Point mutations in a minibinder against a Deinococcus DUF5615 domain-containing protein

The target was a DUF5615 domain-containing protein from Deinococcus, possibly a single domain of it.

Target sequence: MNPHGYLLDENLSPRLRLGFAEEWRVVHARELGDQPTDLALWEYARAERLVLVTKDADFTDMALLQGHPPPWVVRLHCGNLRARDMRLFLEAHWQTVEARLPECGVINVYPDRVEGLILAAGP

Starting binder sequence: SIPEIIKEILKVIPEGIENGESPEEIQKKLEELVAKIAEKTDEIVPLEIAVDAGGKVYKFKLVLPVKPN

This is the structural model for those sequences.
């Protein structure tokens, strides 16, 4: 089953929504409250069948331990980029990321490569 | 644990690509790594990995043995 949308981690600008196609639901972590916990973000993305976009290794670990989507996790290995550079980084790789969904439950995005991991089919 | 095993596997692939190794050479290294990690268990987890690098796609299929908790 395809994801219903995206959840942007609190470390990502809400303005990144503008780079997503209009039909995609894009939720930012601040919409879930002031400083939501990692577990709260995880459970929301799971229940809403969202792709969690994050820089945090902990969400990748949670996905690998669960062994199936939802949620899907896209981890950005890019460090702290200014807004323009973040947009360019995502533009360089996002077609590849989209091509790996929904089959890959975890997608690692590096400046020089994209790694997709196909996990077991989720419910 | 599965995440630690997968993280070790994911180190091998970019190193092999950087060294100019063929997909077949990298696959053999991955299978050797998994064999060294393997212990007494009947439970297995299939894992498929796709790496897009340098305009090329590398695909690997592995079966990971899982220890009971």
């Amino acid at each position: 089953m395809n994801p219903h949308g995206y959840l942007l981690d609190e470390n990502l600008s809400p303005r990144l929504r503008l780079g997503f196609a209009e039909e995609w639901r894009v939720v930012h972590a601040r919409e879930l409250g002031d400083q939501p916990t990692d577990l709260a973000l995880w459970e929301y993305a799971r229940a809403e069948r969202l792709v969690l976009v994050t820089k945090d290794a902990d969400f990748t670990d949670m996905a690998l331990l669960q062994g199936h989507p939802p949620p899907w996790v896209v981890r950005l290995h890019c460090g702290n980029l200014r807004a323009r550079d973040m947009r360019l980084f995502l533009e360089a790789h996002w077609q590849t990321v989209e091509a790996r969904l929904p089959e890959c439950g975890v997608i690692n995005v590096y400046p020089d490569r994209v790694e997709g991991l196909i996990l077991a089919a989720g419910p | 644990s599965i995440p630690e095993i997968i993280k070790e596997i994911l180190k091998v692939i970019p190193e092999g690509i950087e060294n100019g190794e063929s997909p077949e050479e990298i696959q053999k290294k991955l299978e050797e790594l998994v064999a060294k990690i393997a212990e007494k268990t009947d439970e297995i987890v299939p894992l498929e990995i796709a790496v897009d690098a340098g305009g090329k796609v590398y695909k690997f299929k592995l079966v990971l043995p899982v220890k009971p908790n």

All structures and binding outcomes described here were predicted computationally, and none was measured.

The first mutant, Ile49Thr, altered a residue in the binder's first strand that packed against target Leu117. Predicted binding was much weaker than for the starting design, which remained the incumbent. No reliable pose emerged. Threonine is branched like isoleucine but smaller and polar, so the site probably needed a full hydrocarbon side chain.

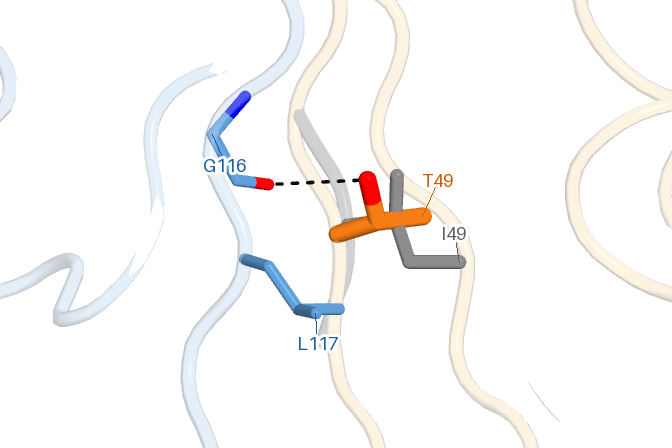
Ile49Thr beside target Gly116 and Leu117, with the old side chain gray, the new one orange and target residues blue. In every panel, a dashed line is a polar contact in that particular model; the text goes by what most predictions agree on, which may be fewer bonds.

Glu18Lys reversed a charge in the binder's first helix, at a residue with no consistent target contact. The mutant ranked about level with the incumbent and was not kept. Lysine found no steady partner either, which presumably made the charge unimportant.

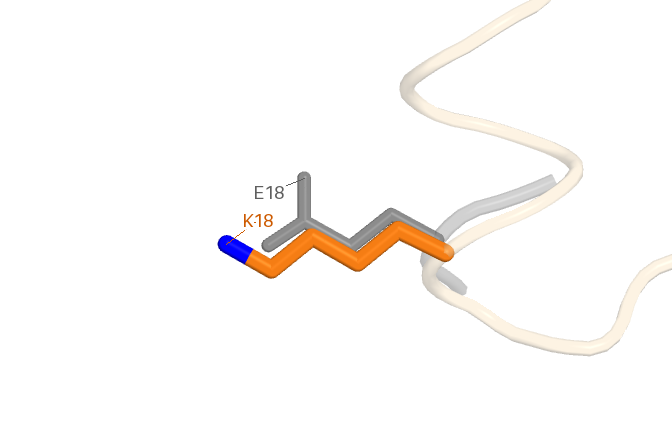
Glu18Lys, with no target residue near enough to be drawn.

In the same helix, Lys7Arg replaced a lysine that formed a salt bridge with target Asp61. Predicted binding was essentially unchanged, and lysine stayed. Arginine made the same bridge, suggesting that either positive side chain would serve.

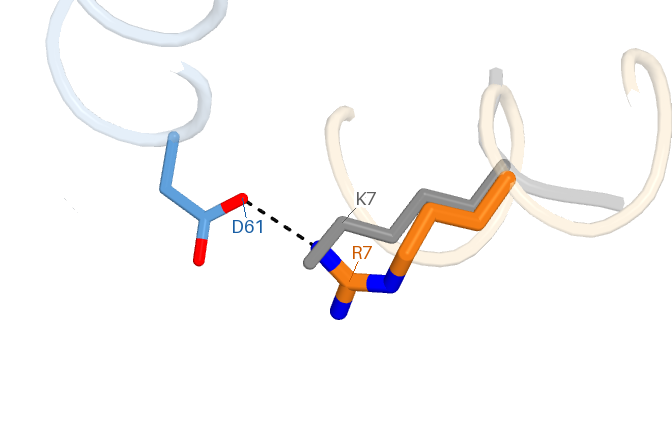
Lys7Arg with target Asp61.

Leu10Phe enlarged a helix residue that rested on target Leu117. It scored about the same as the incumbent and was set aside. The ring packed against target Glu115 instead, apparently an even exchange in this background.

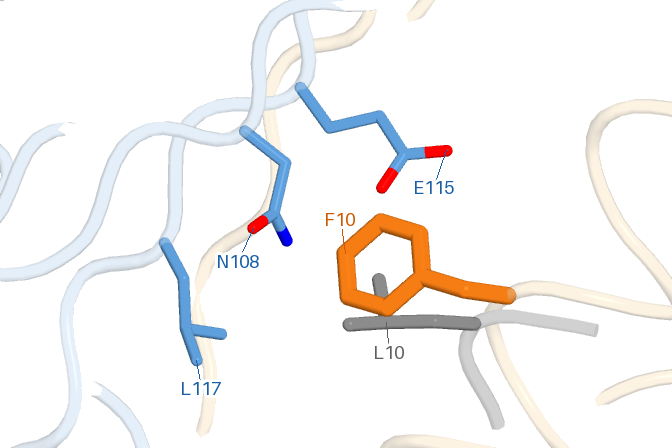
Leu10Phe with target Asn108, Glu115 and Leu117.

Asp52Ser changed a first-strand residue that packed on target Thr96, formed a salt bridge with Arg100 and paired with the backbone of Val114. The modelled interface held steady, and the incumbent stood. Serine kept the backbone bond and hydrogen-bonded to Arg100. Binder Ala53 also reached target Arg113, while binder Lys59 no longer lay near the like-charged Arg100. Together these changes may have offset the lost salt bridge.

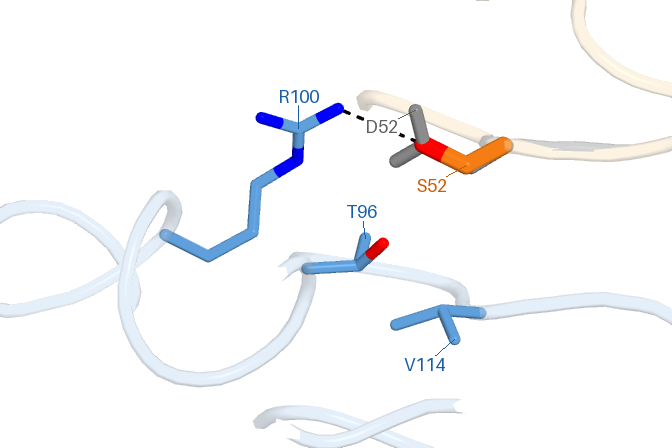
Asp52Ser with target Thr96, Arg100 and Val114.

One position earlier, Val51Ser replaced a side chain that lay against target Arg113 and Glu115. The mutant ranked far lower, and the binder could not be placed with confidence. Although both partners are charged, their stems are hydrocarbon, and valine probably covered them in a way that serine could not.

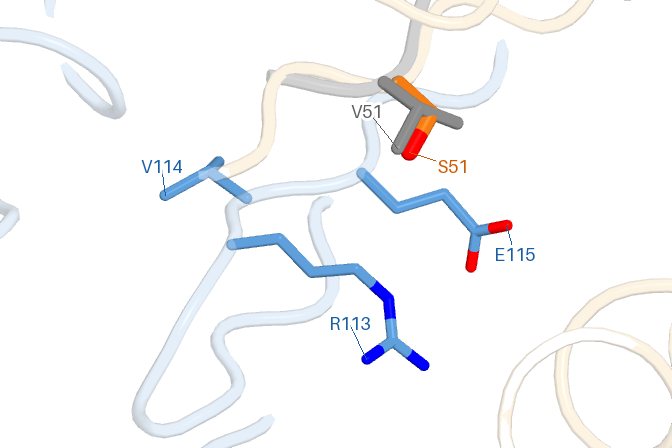
Val51Ser with target Arg113, Val114 and Glu115.

Leu10Asp put an acid in place of the leucine touching target Leu117. Predicted binding was weaker. The aspartate sat near target Glu115, and although binder Ile49 gained packing on that residue, the bridge from binder Lys7 to target Asp61 disappeared. Charge repulsion and lost hydrophobic contact were the likely causes.

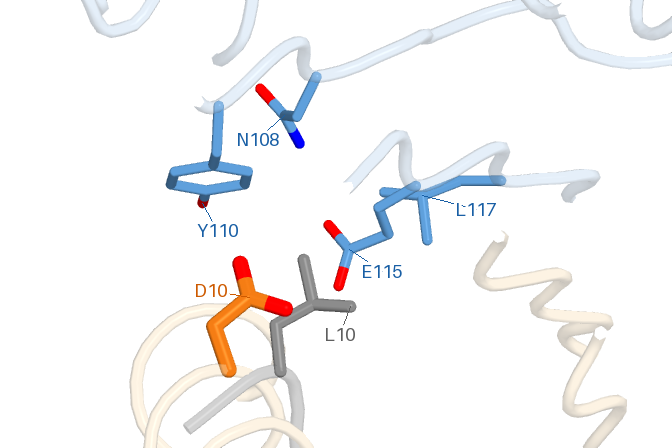
Leu10Asp with target Asn108, Tyr110, Glu115 and Leu117.

Pro46Tyr changed a first-strand residue that only grazed target Ile118. The modelled interface improved, and this mutant became the incumbent. Tyr46 formed a backbone hydrogen bond with target Ala120 and packed on Gly122 and Pro123. Binder Ile44 also packed on those two residues and bonded to the Gly122 backbone. Proline lacks an amide hydrogen, so its removal plausibly let the strand pairing extend, although the ring's packing may have mattered too.

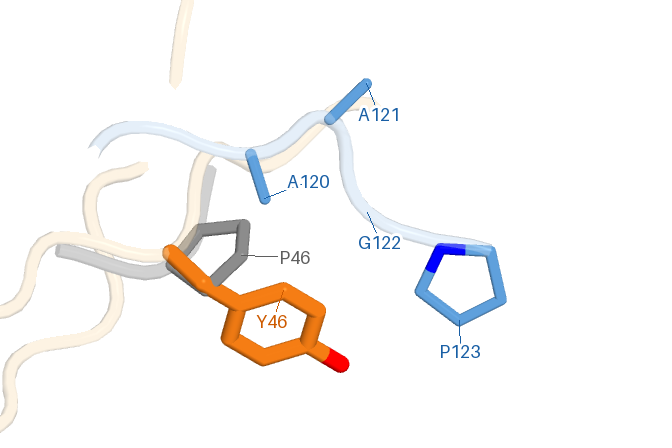
Pro46Tyr with target Ala120, Ala121, Gly122 and Pro123.

On this background, Val51Thr exchanged a methyl group for a hydroxyl in the valine covering target Arg113 and Glu115. It scored far below the incumbent. Threonine made only marginal contact with target Arg100, Arg113, Val114 and Glu115. Binder Ile44 lost its hold on the target's tail, and new contacts from binder residues 45, 46 and 52 did not compensate. Since threonine nearly matches valine in shape, polarity seemed the problem it shared with serine.

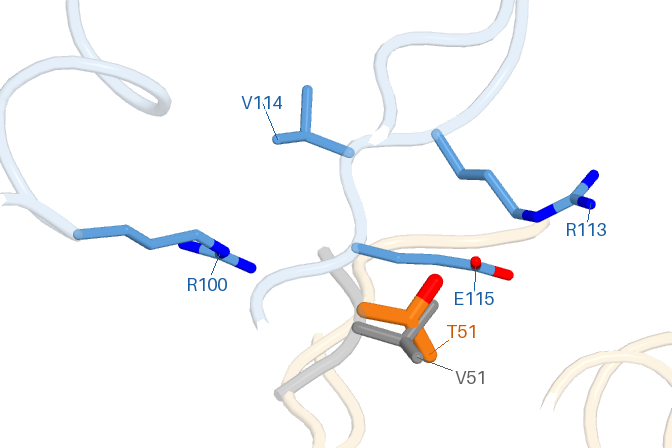
Val51Thr with target Arg100, Arg113, Val114 and Glu115.

Asp52Arg reversed the charge of the aspartate that bridged to target Arg100 and touched Thr96 and Val114. Predicted binding was much weaker, with no dependable pose. Serine had been tolerated here, so the missing bridge alone was an unlikely explanation. More probably, a long positive side chain was repelled or crowded by Arg100.

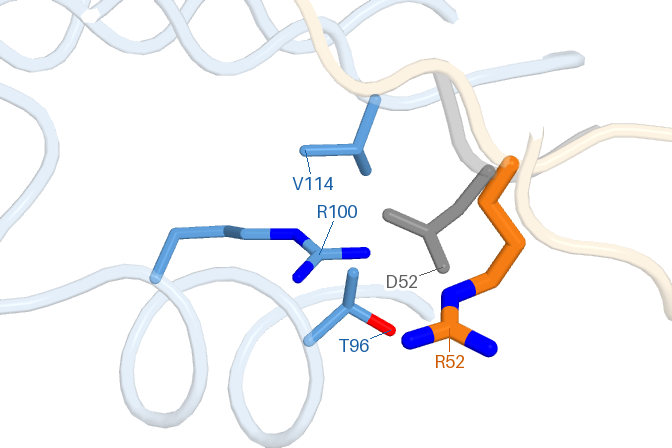
Asp52Arg, laid onto the earlier design's pose, with target Thr96, Arg100 and Val114.

Val45Ser substituted a small polar residue for a strand valine that packed on target Leu119. The mutant ranked lower. Serine hydrogen-bonded to the backbone at target Ala120 and Gly122, and binder Tyr46 gained packing on Ala120, but the Leu119 contact and those of binder Ile44 were lost. The new bonds apparently did not repay the loss of hydrophobic cover.

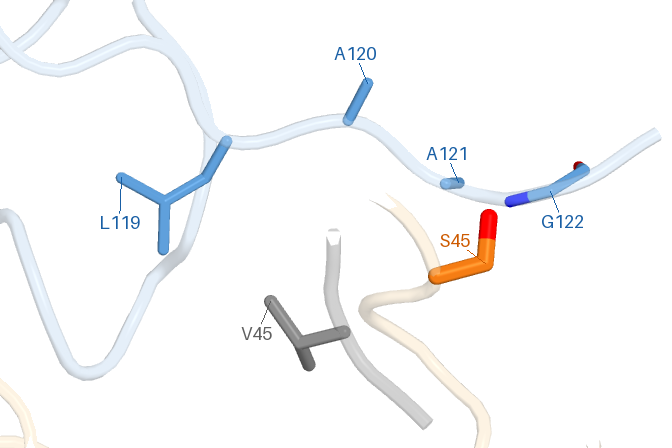
Val45Ser with target Leu119, Ala120, Ala121 and Gly122.

Glu48Leu removed the charge from a strand residue that packed on target Ile118 and paired with its backbone. Predicted binding hardly moved, so glutamate was retained. Leucine preserved both interactions, which suggested that the main chain mattered more here than the side chain's identity.

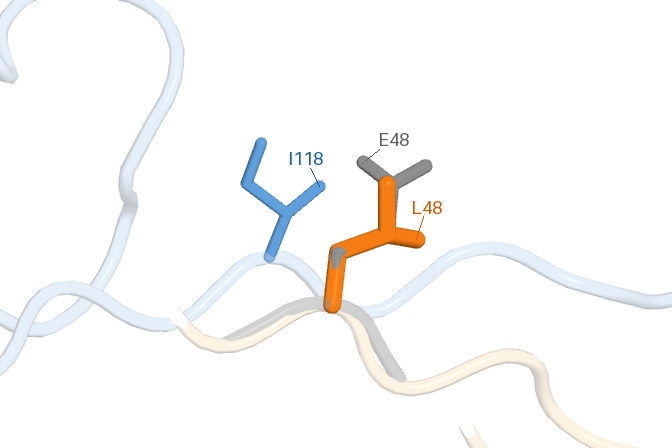
Glu48Leu with target Ile118.

Leu10Arg introduced a positive charge where the binder's leucine met target Leu117. The mutant scored far below the incumbent and yielded no trustworthy pose. Nearby target Glu115 might have offered a partner, but with both charges now disfavored, the position appeared to need a nonpolar side chain.

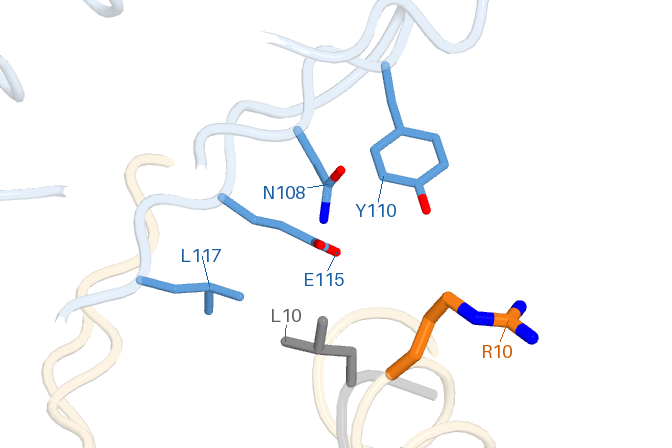
Leu10Arg, laid onto the earlier design's pose, with target Asn108, Tyr110, Glu115 and Leu117.

Val45Trp placed a large aromatic group at the valine contacting target Leu119. It ranked about even with the incumbent and was not adopted. Tryptophan kept Leu119 and added target Gly67, Ala120 and Ala121, while binder Ile44 lost its packing on the tail and binder Leu47 left Leu119. Gains and losses seemed to cancel. Taken with the serine result, this suggested that hydrophobicity counted for more than size.

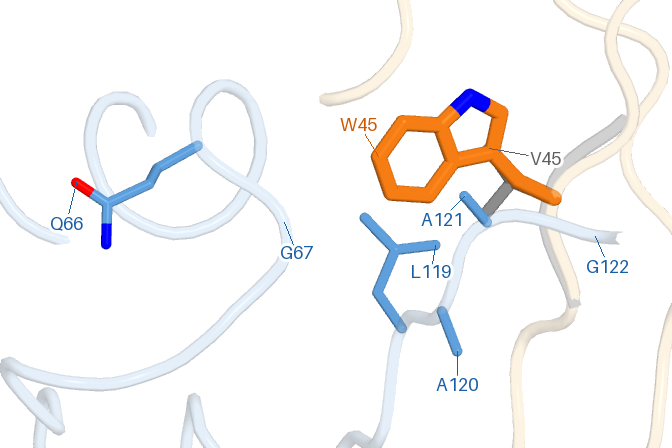
Val45Trp with target Gln66, Gly67, Leu119, Ala120, Ala121 and Gly122.

Ile6Gln made polar a first-helix residue that packed on target Leu64. The modelled interface deteriorated. Glutamine only brushed target Asp61 and Leu64, and binder Pro3 lost its contacts with those residues and Leu65. Binder Val66 and Ile49 gained packing on target Leu64 and Glu115, respectively, but the start of the helix had probably lost a hydrophobic anchor.

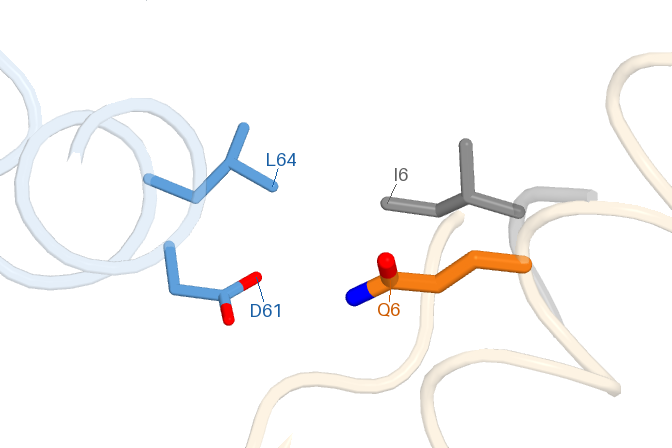
Ile6Gln, with the old binder laid onto the new pose, beside target Asp61 and Leu64.

Leu10Phe was then made in the incumbent carrying Tyr46, again replacing the leucine on target Leu117. Predicted binding was much weaker. The ring packed on target Glu115 as before, and binder Ile6 picked up Leu117, but binder Pro3 lost target Asp61 and binder Ile44 lost its packing on the tail. The extended strand pairing may have left less freedom to accommodate the ring, though the contacts did not fully explain why a once neutral mutation now cost so much.

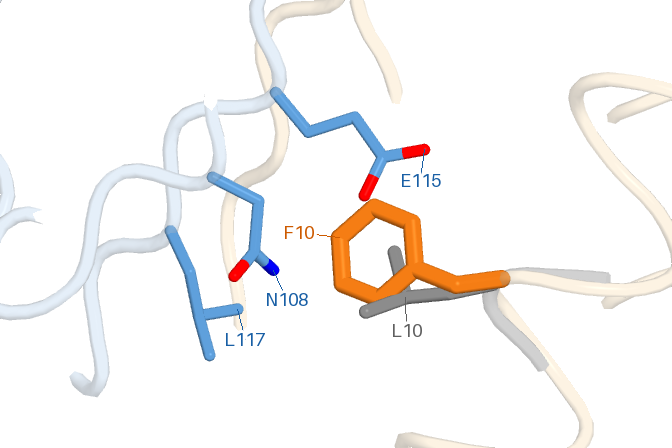
Leu10Phe in the Tyr46 background, with target Asn108, Glu115 and Leu117.

Pro14Tyr replaced a first-helix proline that packed on target Arg113. The mutant scored above the incumbent and took its place. Tyrosine kept the Arg113 contact and added a hydrogen bond to target Asp112. Binder Leu10 gained packing on target Glu115, while binder Leu47 lost target Leu117. A ring with a polar tip likely suited the adjacent arginine and aspartate, and removing proline may also have steadied the helix.

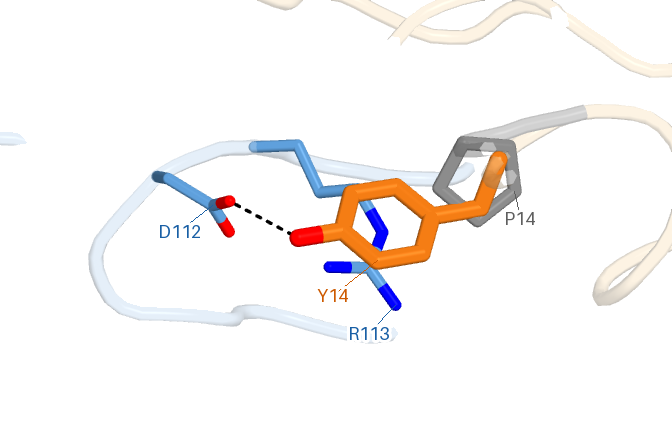
Pro14Tyr with target Asp112 and Arg113.

Leu47Phe enlarged a strand residue that packed on target Leu119. It ranked far lower than the incumbent. Phenylalanine still touched Leu119, but binder Ile6 no longer did. The ring may have crowded the junction of helix and strand, although this small change in contacts hardly accounted for so large a drop.

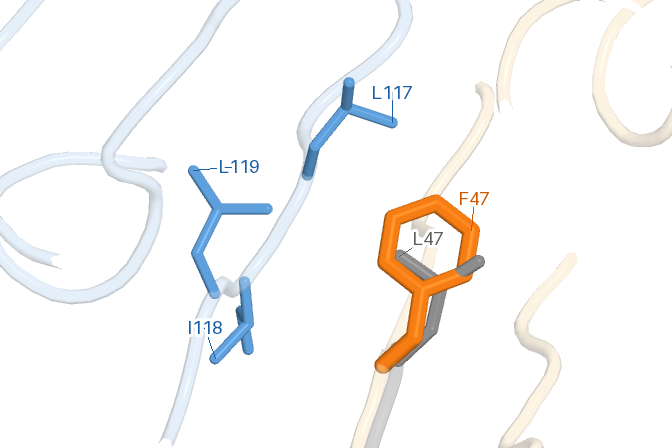
Leu47Phe with target Leu117, Ile118 and Leu119.

The best design overall was therefore Pro46Tyr+Pro14Tyr, which ranked far above the start and had a confidently predicted interface.

Final binder sequence: SIPEIIKEILKVIYEGIENGESPEEIQKKLEELVAKIAEKTDEIVYLEIAVDAGGKVYKFKLVLPVKPN

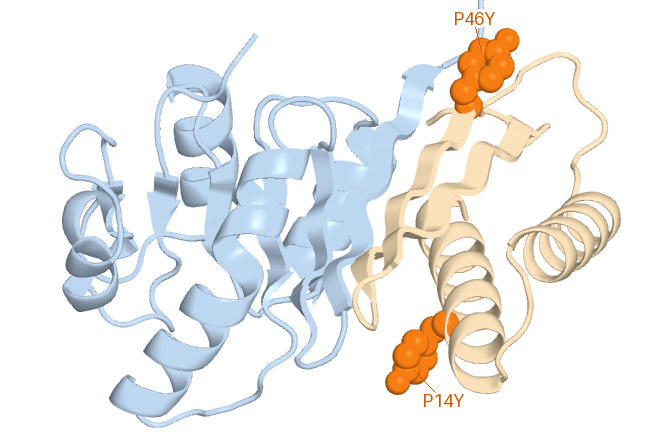
The final complex, with the target pale blue, the binder pale orange and the side chains differing from the start as orange spheres.

The predictions favored a binder strand whose residues 44, 46, 48, 50 and 52 paired with the target backbone from Gly122 back to Val114, with tyrosine in place of proline at 46. Nonpolar side chains carried much of the packing: binder Val45 and Leu47 on target Leu119, Ile49 on Leu117, and Val51 on the stems of Arg113 and Glu115. In the binder's helix, the predictions favored isoleucine at 6 against target Leu64, leucine at 10 against Leu117, and tyrosine at 14 beside Asp112 and Arg113. Lysine or arginine served at 7, opposite target Asp61, and aspartate or serine at 52, opposite Arg100, while positions 18 and 48 accepted the changes tried. The features to avoid, on these predictions, were polar or charged residues at binder positions 6, 10, 45, 49 and 51, arginine at 52, and phenylalanine at 47 or, once Tyr46 was present, at 10.